The surface this antibody Fv covers on the CNH domain-containing protein of Entamoeba dispar is built from strands and loops, with acidic side chains, a hydrophobic patch and a proline-rich stretch.

Target sequence: MDNDDRFNQVNTLIRKEGITIKGYCVNDKRMICFSDNNRIIYYNIDTQESIIHTPPPLMKSAPIISIDCYEDLILTISSDFTVLVIEIETYRVFYRQVISGATKGYFLSARIFTLYSNDKTLRVIEYPDTSILGFGQRGHVDVLSNYV

Starting Fv: VH: EVQLQESGPSLVKPSQTLSLTCSVTGDSVSSSSSSWIRKFPGNKLEYMGYINRHRFLYYHPSLKSRISITRDTSKNQYYLQLNSVTTEDTATYYCARNYLDYWGQGTSVTVSS VL: DIVLTQSPATLSVTPGDSVSLSCRASQSVDTALHWYQQKSHESPRLLIKYASQLISGIPSRFSGSGSGTDFTLSINSVETEDFGMYFCQQRSGDTTTFGGGTKLEIK

In silico complex, binder last:
Amino acid sequence: MDNDDRFNQVNTLIRKEGITIKGYCVNDKRMICFSDNNRIIYYNIDTQESIIHTPPPLMKSAPIISIDCYEDLILTISSDFTVLVIEIETYRVFYRQVISGATKGYFLSARIFTLYSNDKTLRVIEYPDTSILGFGQRGHVDVLSNYV
Amino acid sequence: EVQLQESGPSLVKPSQTLSLTCSVTGDSVSSSSSSWIRKFPGNKLEYMGYINRHRFLYYHPSLKSRISITRDTSKNQYYLQLNSVTTEDTATYYCARNYLDYWGQGTSVTVSS
Amino acid sequence: DIVLTQSPATLSVTPGDSVSLSCRASQSVDTALHWYQQKSHESPRLLIKYASQLISGIPSRFSGSGSGTDFTLSINSVETEDFGMYFCQQRSGDTTTFGGGTKLEIK
Repeated sequence: MDNDDRFNQVNTLIRKEGITIKGYCVNDKRMICFSDNNRIIYYNIDTQESIIHTPPPLMKSAPIISIDCYEDLILTISSDFTVLVIEIETYRVFYRQVISGATKGYFLSARIFTLYSNDKTLRVIEYPDTSILGFGQRGHVDVLSNYV
Repeated sequence: EVQLQESGPSLVKPSQTLSLTCSVTGDSVSSSSSSWIRKFPGNKLEYMGYINRHRFLYYHPSLKSRISITRDTSKNQYYLQLNSVTTEDTATYYCARNYLDYWGQGTSVTVSS
Repeated sequence: DIVLTQSPATLSVTPGDSVSLSCRASQSVDTALHWYQQKSHESPRLLIKYASQLISGIPSRFSGSGSGTDFTLSINSVETEDFGMYFCQQRSGDTTTFGGGTKLEIK
């Protein structure tokens, strides 16, 4: 069973609760979904259990439009172009920037992700290891143009 | 089975540094995470901070000027350092997995002259 | 910080009674509220995650409910092994906080 099939199963189960799922990412044994009402759904593939969660205030200001995961990290982009890297389940923030036009993002590693923008640019962003309250200071930017 | 075991001194003098070790069996610290929690006299629990598998850190704001959490993958251990302790740091100290589903047995530390 | 207020501070009951323990958050934590039991001279043990999800191996007499700011841990027909401290804990913000605890003791 591929992840699009699993997503459709989760979406069918969750629609009974008035929630429409917009997209997902998979981290080993978990599918992390986002909804049209700015909820996060954690779905355990092995146990088929799900948790519907309203994210903390940092994620509530605009709907999530893109999600990617890497191990215990999620990368979200919101419709206001807020880009976040967050630890799953704790929602602790390790990267936060507004990057105008950002539409999709994907991890390359725990410390590097790519961003695609509506102007067809590709950014490769490295965010620093921080020993302070979960904020990356900078870490970026190599900007590469890409055609979508 | 994952097991965590705290060790370190039971008595520390004020102004000194408290150093604790969390030894892990049944899991690798290179692919896991650890939290430190303490329980004060009177049963109050305080979450102190964590280190995750990517060595990302979180420290409680009230402790961030004094706390250090590290790990050594070759010894399969996590470490807590708390600088400049006072009698108010007297507590039982626990290490636990980041999601707090497995806890060590705890180690009692008294800060007294 | 999100403050968790547990009530009552102490609850004295006879084995066989059914009880409910309250945890109230100062702001919404949605369902990111977890319950722990700690008996004397033991480490805390996770009972319930995400308000209502019973942890494998925990007796079915334990259950949890609530979302937002008001949460309840229920124990149906308390057994002698259930006496001890109960803590709620949240992980919805930048910090993790615990409630002050409820002591469940024999009457």

All structures and binding outcomes here come from computational prediction, not measurement. Binder residues carry H: (heavy) or L: (light), target residues have no prefix, and numbering is sequential along each chain.

The first variant is H:Y50N/H:R53H/H:F56L, in CDR-H2. H:Y50 hydrogen-bonds to E87 and rests against R92 and F94, H:R53 forms a salt bridge with E71, and H:F56 contacts L73, F94, R111 and Y127. The variant is less likely to bind, by the model. No reliable pose emerges, so blame cannot be assigned, though losing the tyrosine's ring and reach is a plausible cost.

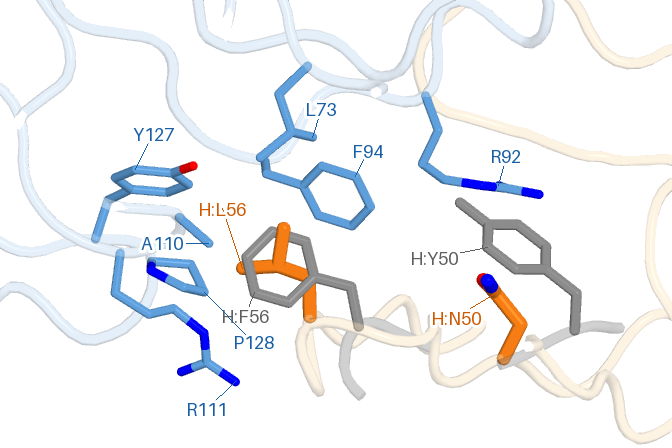
H:Y50N and H:F56L near L73, R92 and F94, with old side chains gray, new ones orange and target residues blue. In every panel, a dashed line is a polar contact in that particular model; only those that persist from model to model count as bonds in the text.

H:N52P replaces an asparagine that also hydrogen-bonds to E87. The swap is predicted to be severely damaging, and the binder's placement becomes uncertain. Proline cannot donate that bond and may distort CDR-H2.

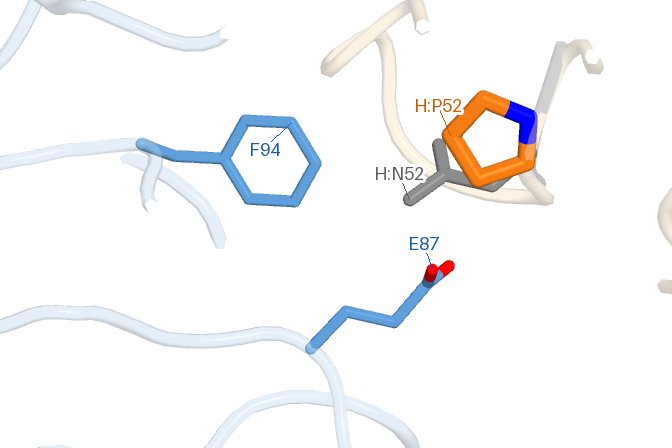
H:N52P laid onto the earlier pose, beside E87 and F94.

In CDR-L1, L:D30G removes an aspartate that touches H53 and hydrogen-bonds to the side chain and backbone of T54. The modelled interaction gets much stronger, making this the current lead. Glycine only grazes T54 through P57, but L:T31 gains a backbone-to-backbone hydrogen bond with T54, L:S28 meets P57 and H:L57 meets I132. A small, flexible residue probably lets the loop settle against the proline-rich stretch.

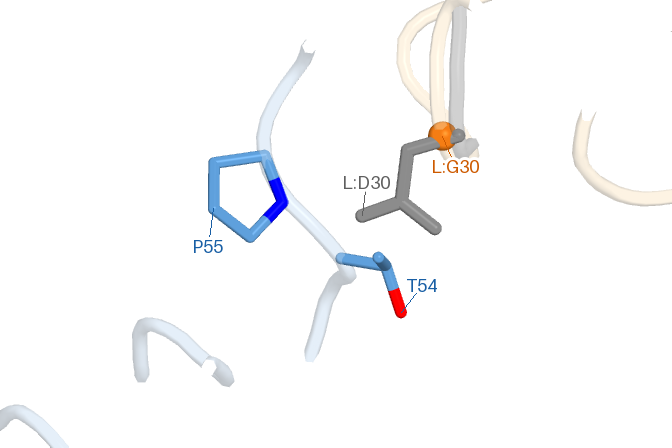
L:D30G near T54 and P55, with the old binder laid onto the new pose.

L:Q53E puts a charge on a CDR-L2 position that leans on I51. It is expected to enhance affinity and joins L:D30G in the current lead. The glutamate hydrogen-bonds to H53, while L:Y50 gains Y91 and a bond to the E89 backbone. Pairing a carboxylate with histidine, along with these gains, apparently outweighs losing the I132 contact and a backbone bond between L:G93 and Y91.

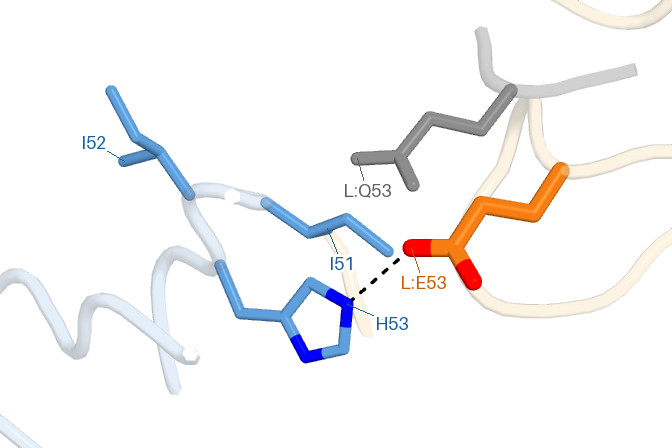
L:Q53E beside I51, I52 and H53.

H:F56L, now alone, exchanges the ring lying against L73, F94, R111, Y127 and P128. Predicted binding is essentially unchanged, and the swap is not kept. Leucine reaches the same residues, suggesting that this patch does not require an aromatic partner.

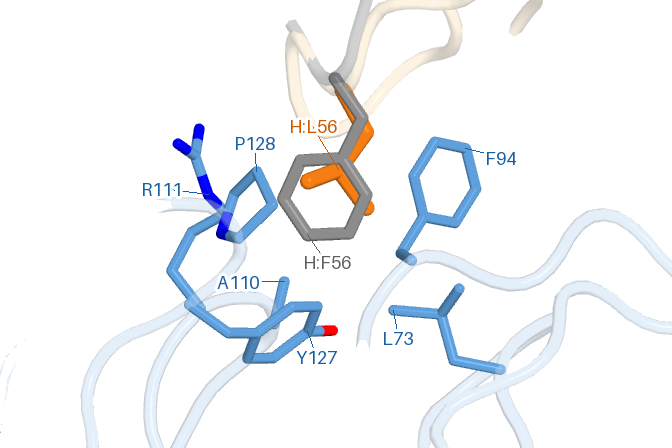
H:F56L among L73, F94, R111, Y127 and P128.

H:R53N/L:S92W/L:G93I alters the arginine paired with E71 and two CDR-L3 residues: L:S92, which contacts P56, and L:G93, which skims Y91, R92 and V93. Together they are predicted to diminish binding sharply. The model cannot place this variant with confidence. The lost charge or crowding by the bulkier side chains could be responsible.

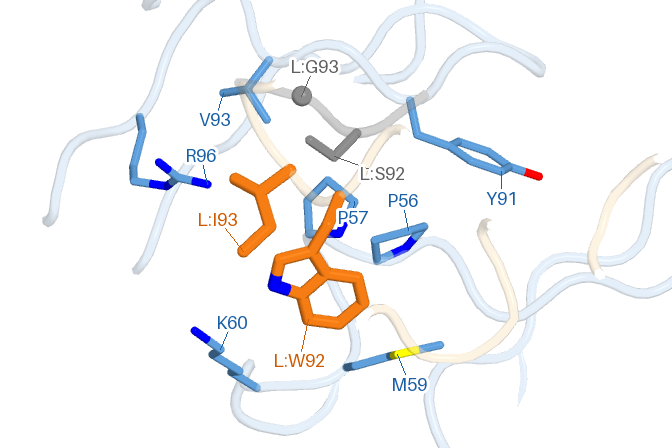
L:S92W and L:G93I near P56, P57, Y91 and V93.

L:Y50N shortens a tyrosine that lies against H53 and Y91 and bonds to the E89 backbone. The modelled interaction gets weaker. Asparagine retains only H53, while L:S28 loses P57 and L:A32 loses P56. The tyrosine's length and broad ring seem necessary to span this site.

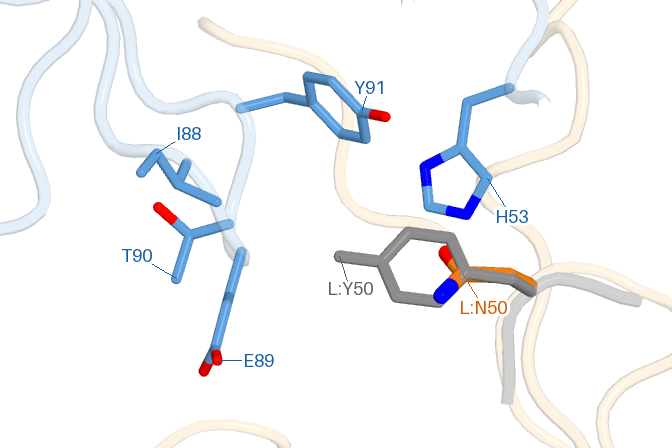
L:Y50N with H53, E89 and Y91.

L:S28W/L:A32Y/L:Y50D changes the same tyrosine, along with a serine touching P57 and an alanine touching P56 and Y91. This combination is expected to reduce affinity. L:W28 reaches M59, and L:Y32 adds H53 and a bond to the T54 backbone. However, L:D50 makes no lasting contact, and the bonds from L:T31 to T54 and L:E53 to H53 disappear. The new contacts probably fail to repay those losses.

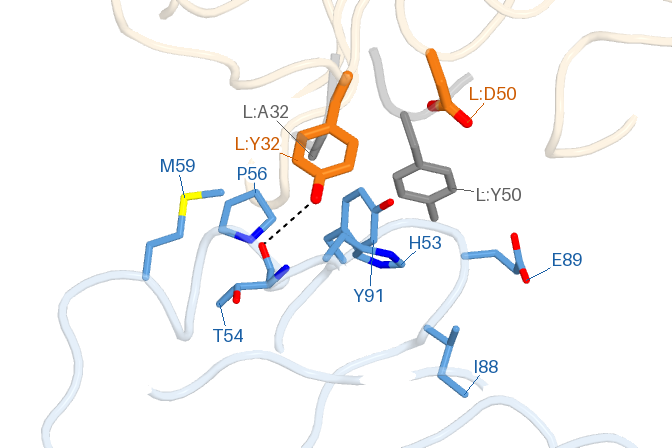
L:A32Y and L:Y50D near H53, T54, P56 and Y91.

H:R53K offers E71 a different salt-bridge partner. The swap is predicted to be tolerated without benefit, so the current lead stands. Lysine keeps the bridge and lies against E71, which suggests either positive side chain serves.

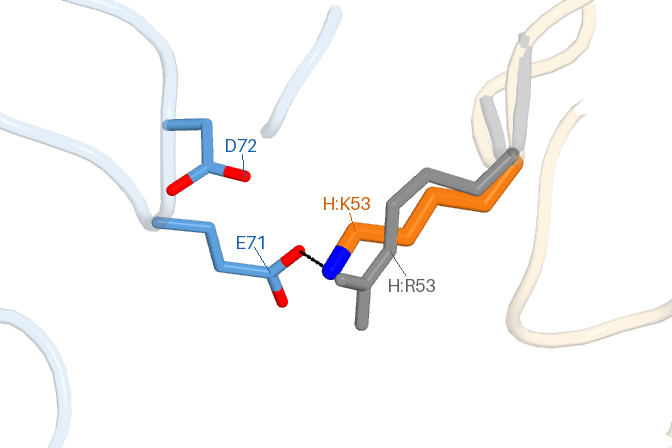
H:R53K beside E71 and D72.

L:V29W enlarges a CDR-L1 residue that only brushes T54, P55 and P56. By the model, the variant is far less likely to bind. Tryptophan contacts P56 and P57, and new bonds form elsewhere to T90 and R92, but H:Y50 loses E87 and H:Y58 loses R92. Bulk in this light-chain loop may shift the whole Fv at the heavy chain's expense.

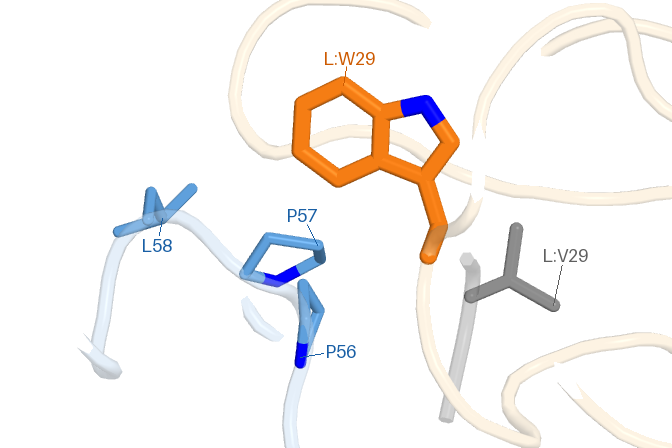
L:V29W near P56, P57 and L58.

L:T31V trades a hydroxyl for a methyl in a threonine that bonds to the T54 backbone through both its side chain and its own backbone. The change is predicted to diminish binding. Valine preserves the backbone pairing and touches H53, so the missing hydroxyl bond is the likely cost.

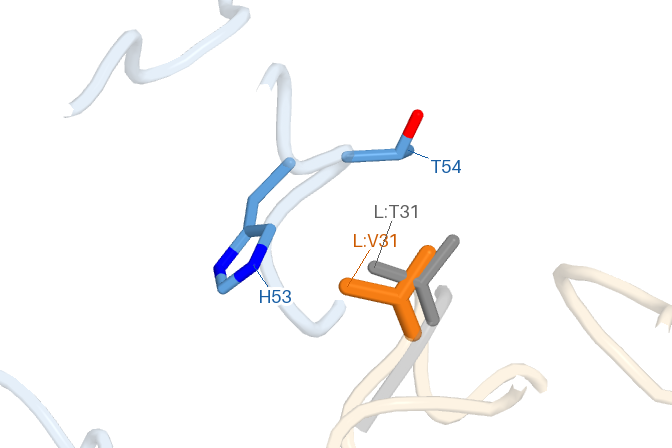
L:T31V alongside H53 and T54.

H:Y50F/L:G30Q/L:S92D changes the tyrosine engaging E87 and R92, the glycine beside T54 through P56, and the serine on P56. Affinity is expected to fall. H:F50 keeps R92 but loses E87, L:Q30 reaches M59, and L:D92 scarcely meets the prolines. The bonds from L:T31 to T54 also vanish. Both the missing hydroxyl and a side chain at L:30 may contribute, though neither is isolated here.

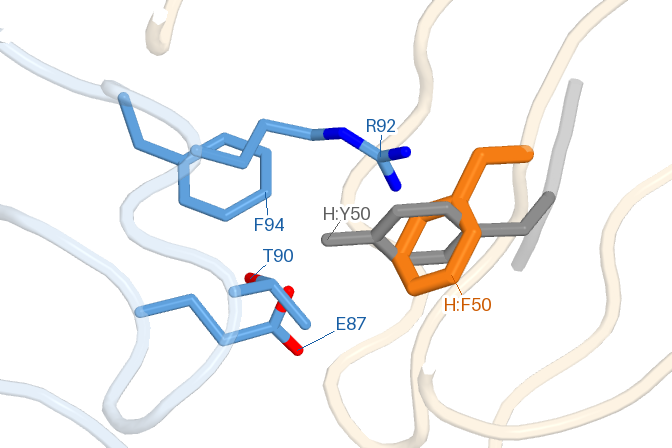
H:Y50F with E87, T90, R92 and F94.

L:T95S trims a CDR-L3 threonine at the fringe of R92. The modelled interaction holds about steady, and the swap is left behind. Serine is equally peripheral, so the methyl probably matters little.

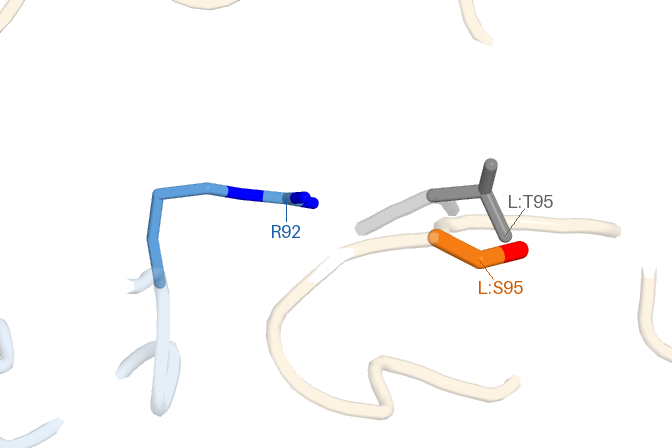
L:T95S near R92.

H:Y58F takes the hydroxyl off a CDR-H2 tyrosine resting on R92. This is predicted to be damaging. Phenylalanine still rests there, and the contacts do not explain the result.

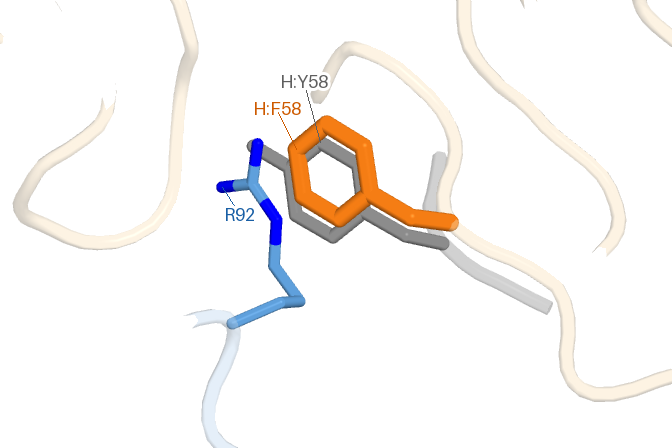
H:Y58F beside R92.

H:R53K/H:F56L/H:D101A revisits the E71 salt bridge and the patch around L73 and F94, and removes a CDR-H3 aspartate with no stable target contact. The trio is predicted to boost binding and is carried forward. H:K53 and H:L56 keep their partners, and H:A101 still makes no lasting contact. Nearby H:Y99 gains hydrogen bonds to D72 and E87, although L:A32 loses P56. Since the other two swaps were each neutral alone, H:D101A may be what helps, by repositioning CDR-H3 or easing repulsion from the acidic surface. It was never tested alone, so a joint effect remains possible.

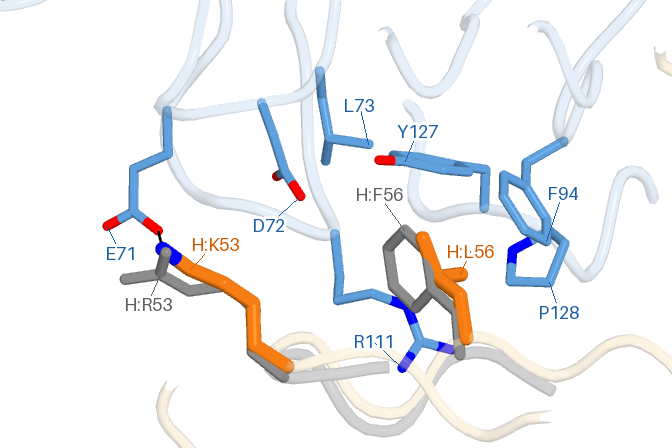
H:R53K and H:F56L near E71, D72, L73 and F94.

The best design overall carries H:R53K/H:F56L/H:D101A/L:D30G/L:Q53E. By the model, it is far more likely to bind than the starting Fv, and its interface is confidently predicted.

Final Fv: VH: EVQLQESGPSLVKPSQTLSLTCSVTGDSVSSSSSSWIRKFPGNKLEYMGYINKHRLLYYHPSLKSRISITRDTSKNQYYLQLNSVTTEDTATYYCARNYLAYWGQGTSVTVSS VL: DIVLTQSPATLSVTPGDSVSLSCRASQSVGTALHWYQQKSHESPRLLIKYASELISGIPSRFSGSGSGTDFTLSINSVETEDFGMYFCQQRSGDTTTFGGGTKLEIK

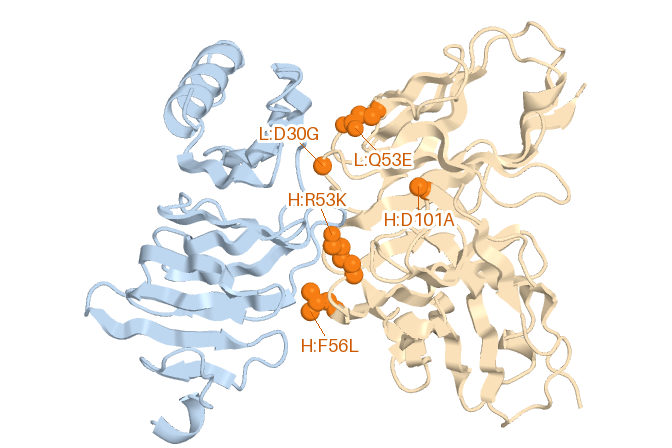
The final complex, with the target pale blue, the binder pale orange and side chains that differ from the start as orange spheres.

Against this target, the predictions favor a heavy chain that meets E71, D72 and E87 with hydrogen-bond donors and positive charge: H:Y50, H:N52, H:H54, H:Y99, and lysine or arginine at H:53. Leucine or phenylalanine at H:56 covers the hydrophobic patch, tyrosine is preferred at H:58 against R92, and alanine at H:101 is favored alongside H:K53 and H:L56.

In the light chain, they favor glycine at L:30 and threonine at L:31 to follow the T54 backbone, tyrosine at L:50 to span H53, E89 and Y91, and glutamate at L:53 to pair with H53. They argue against proline at H:52, tryptophan at L:29, short polar replacements for L:Y50 and, less certainly, bulk at L:92 and L:93.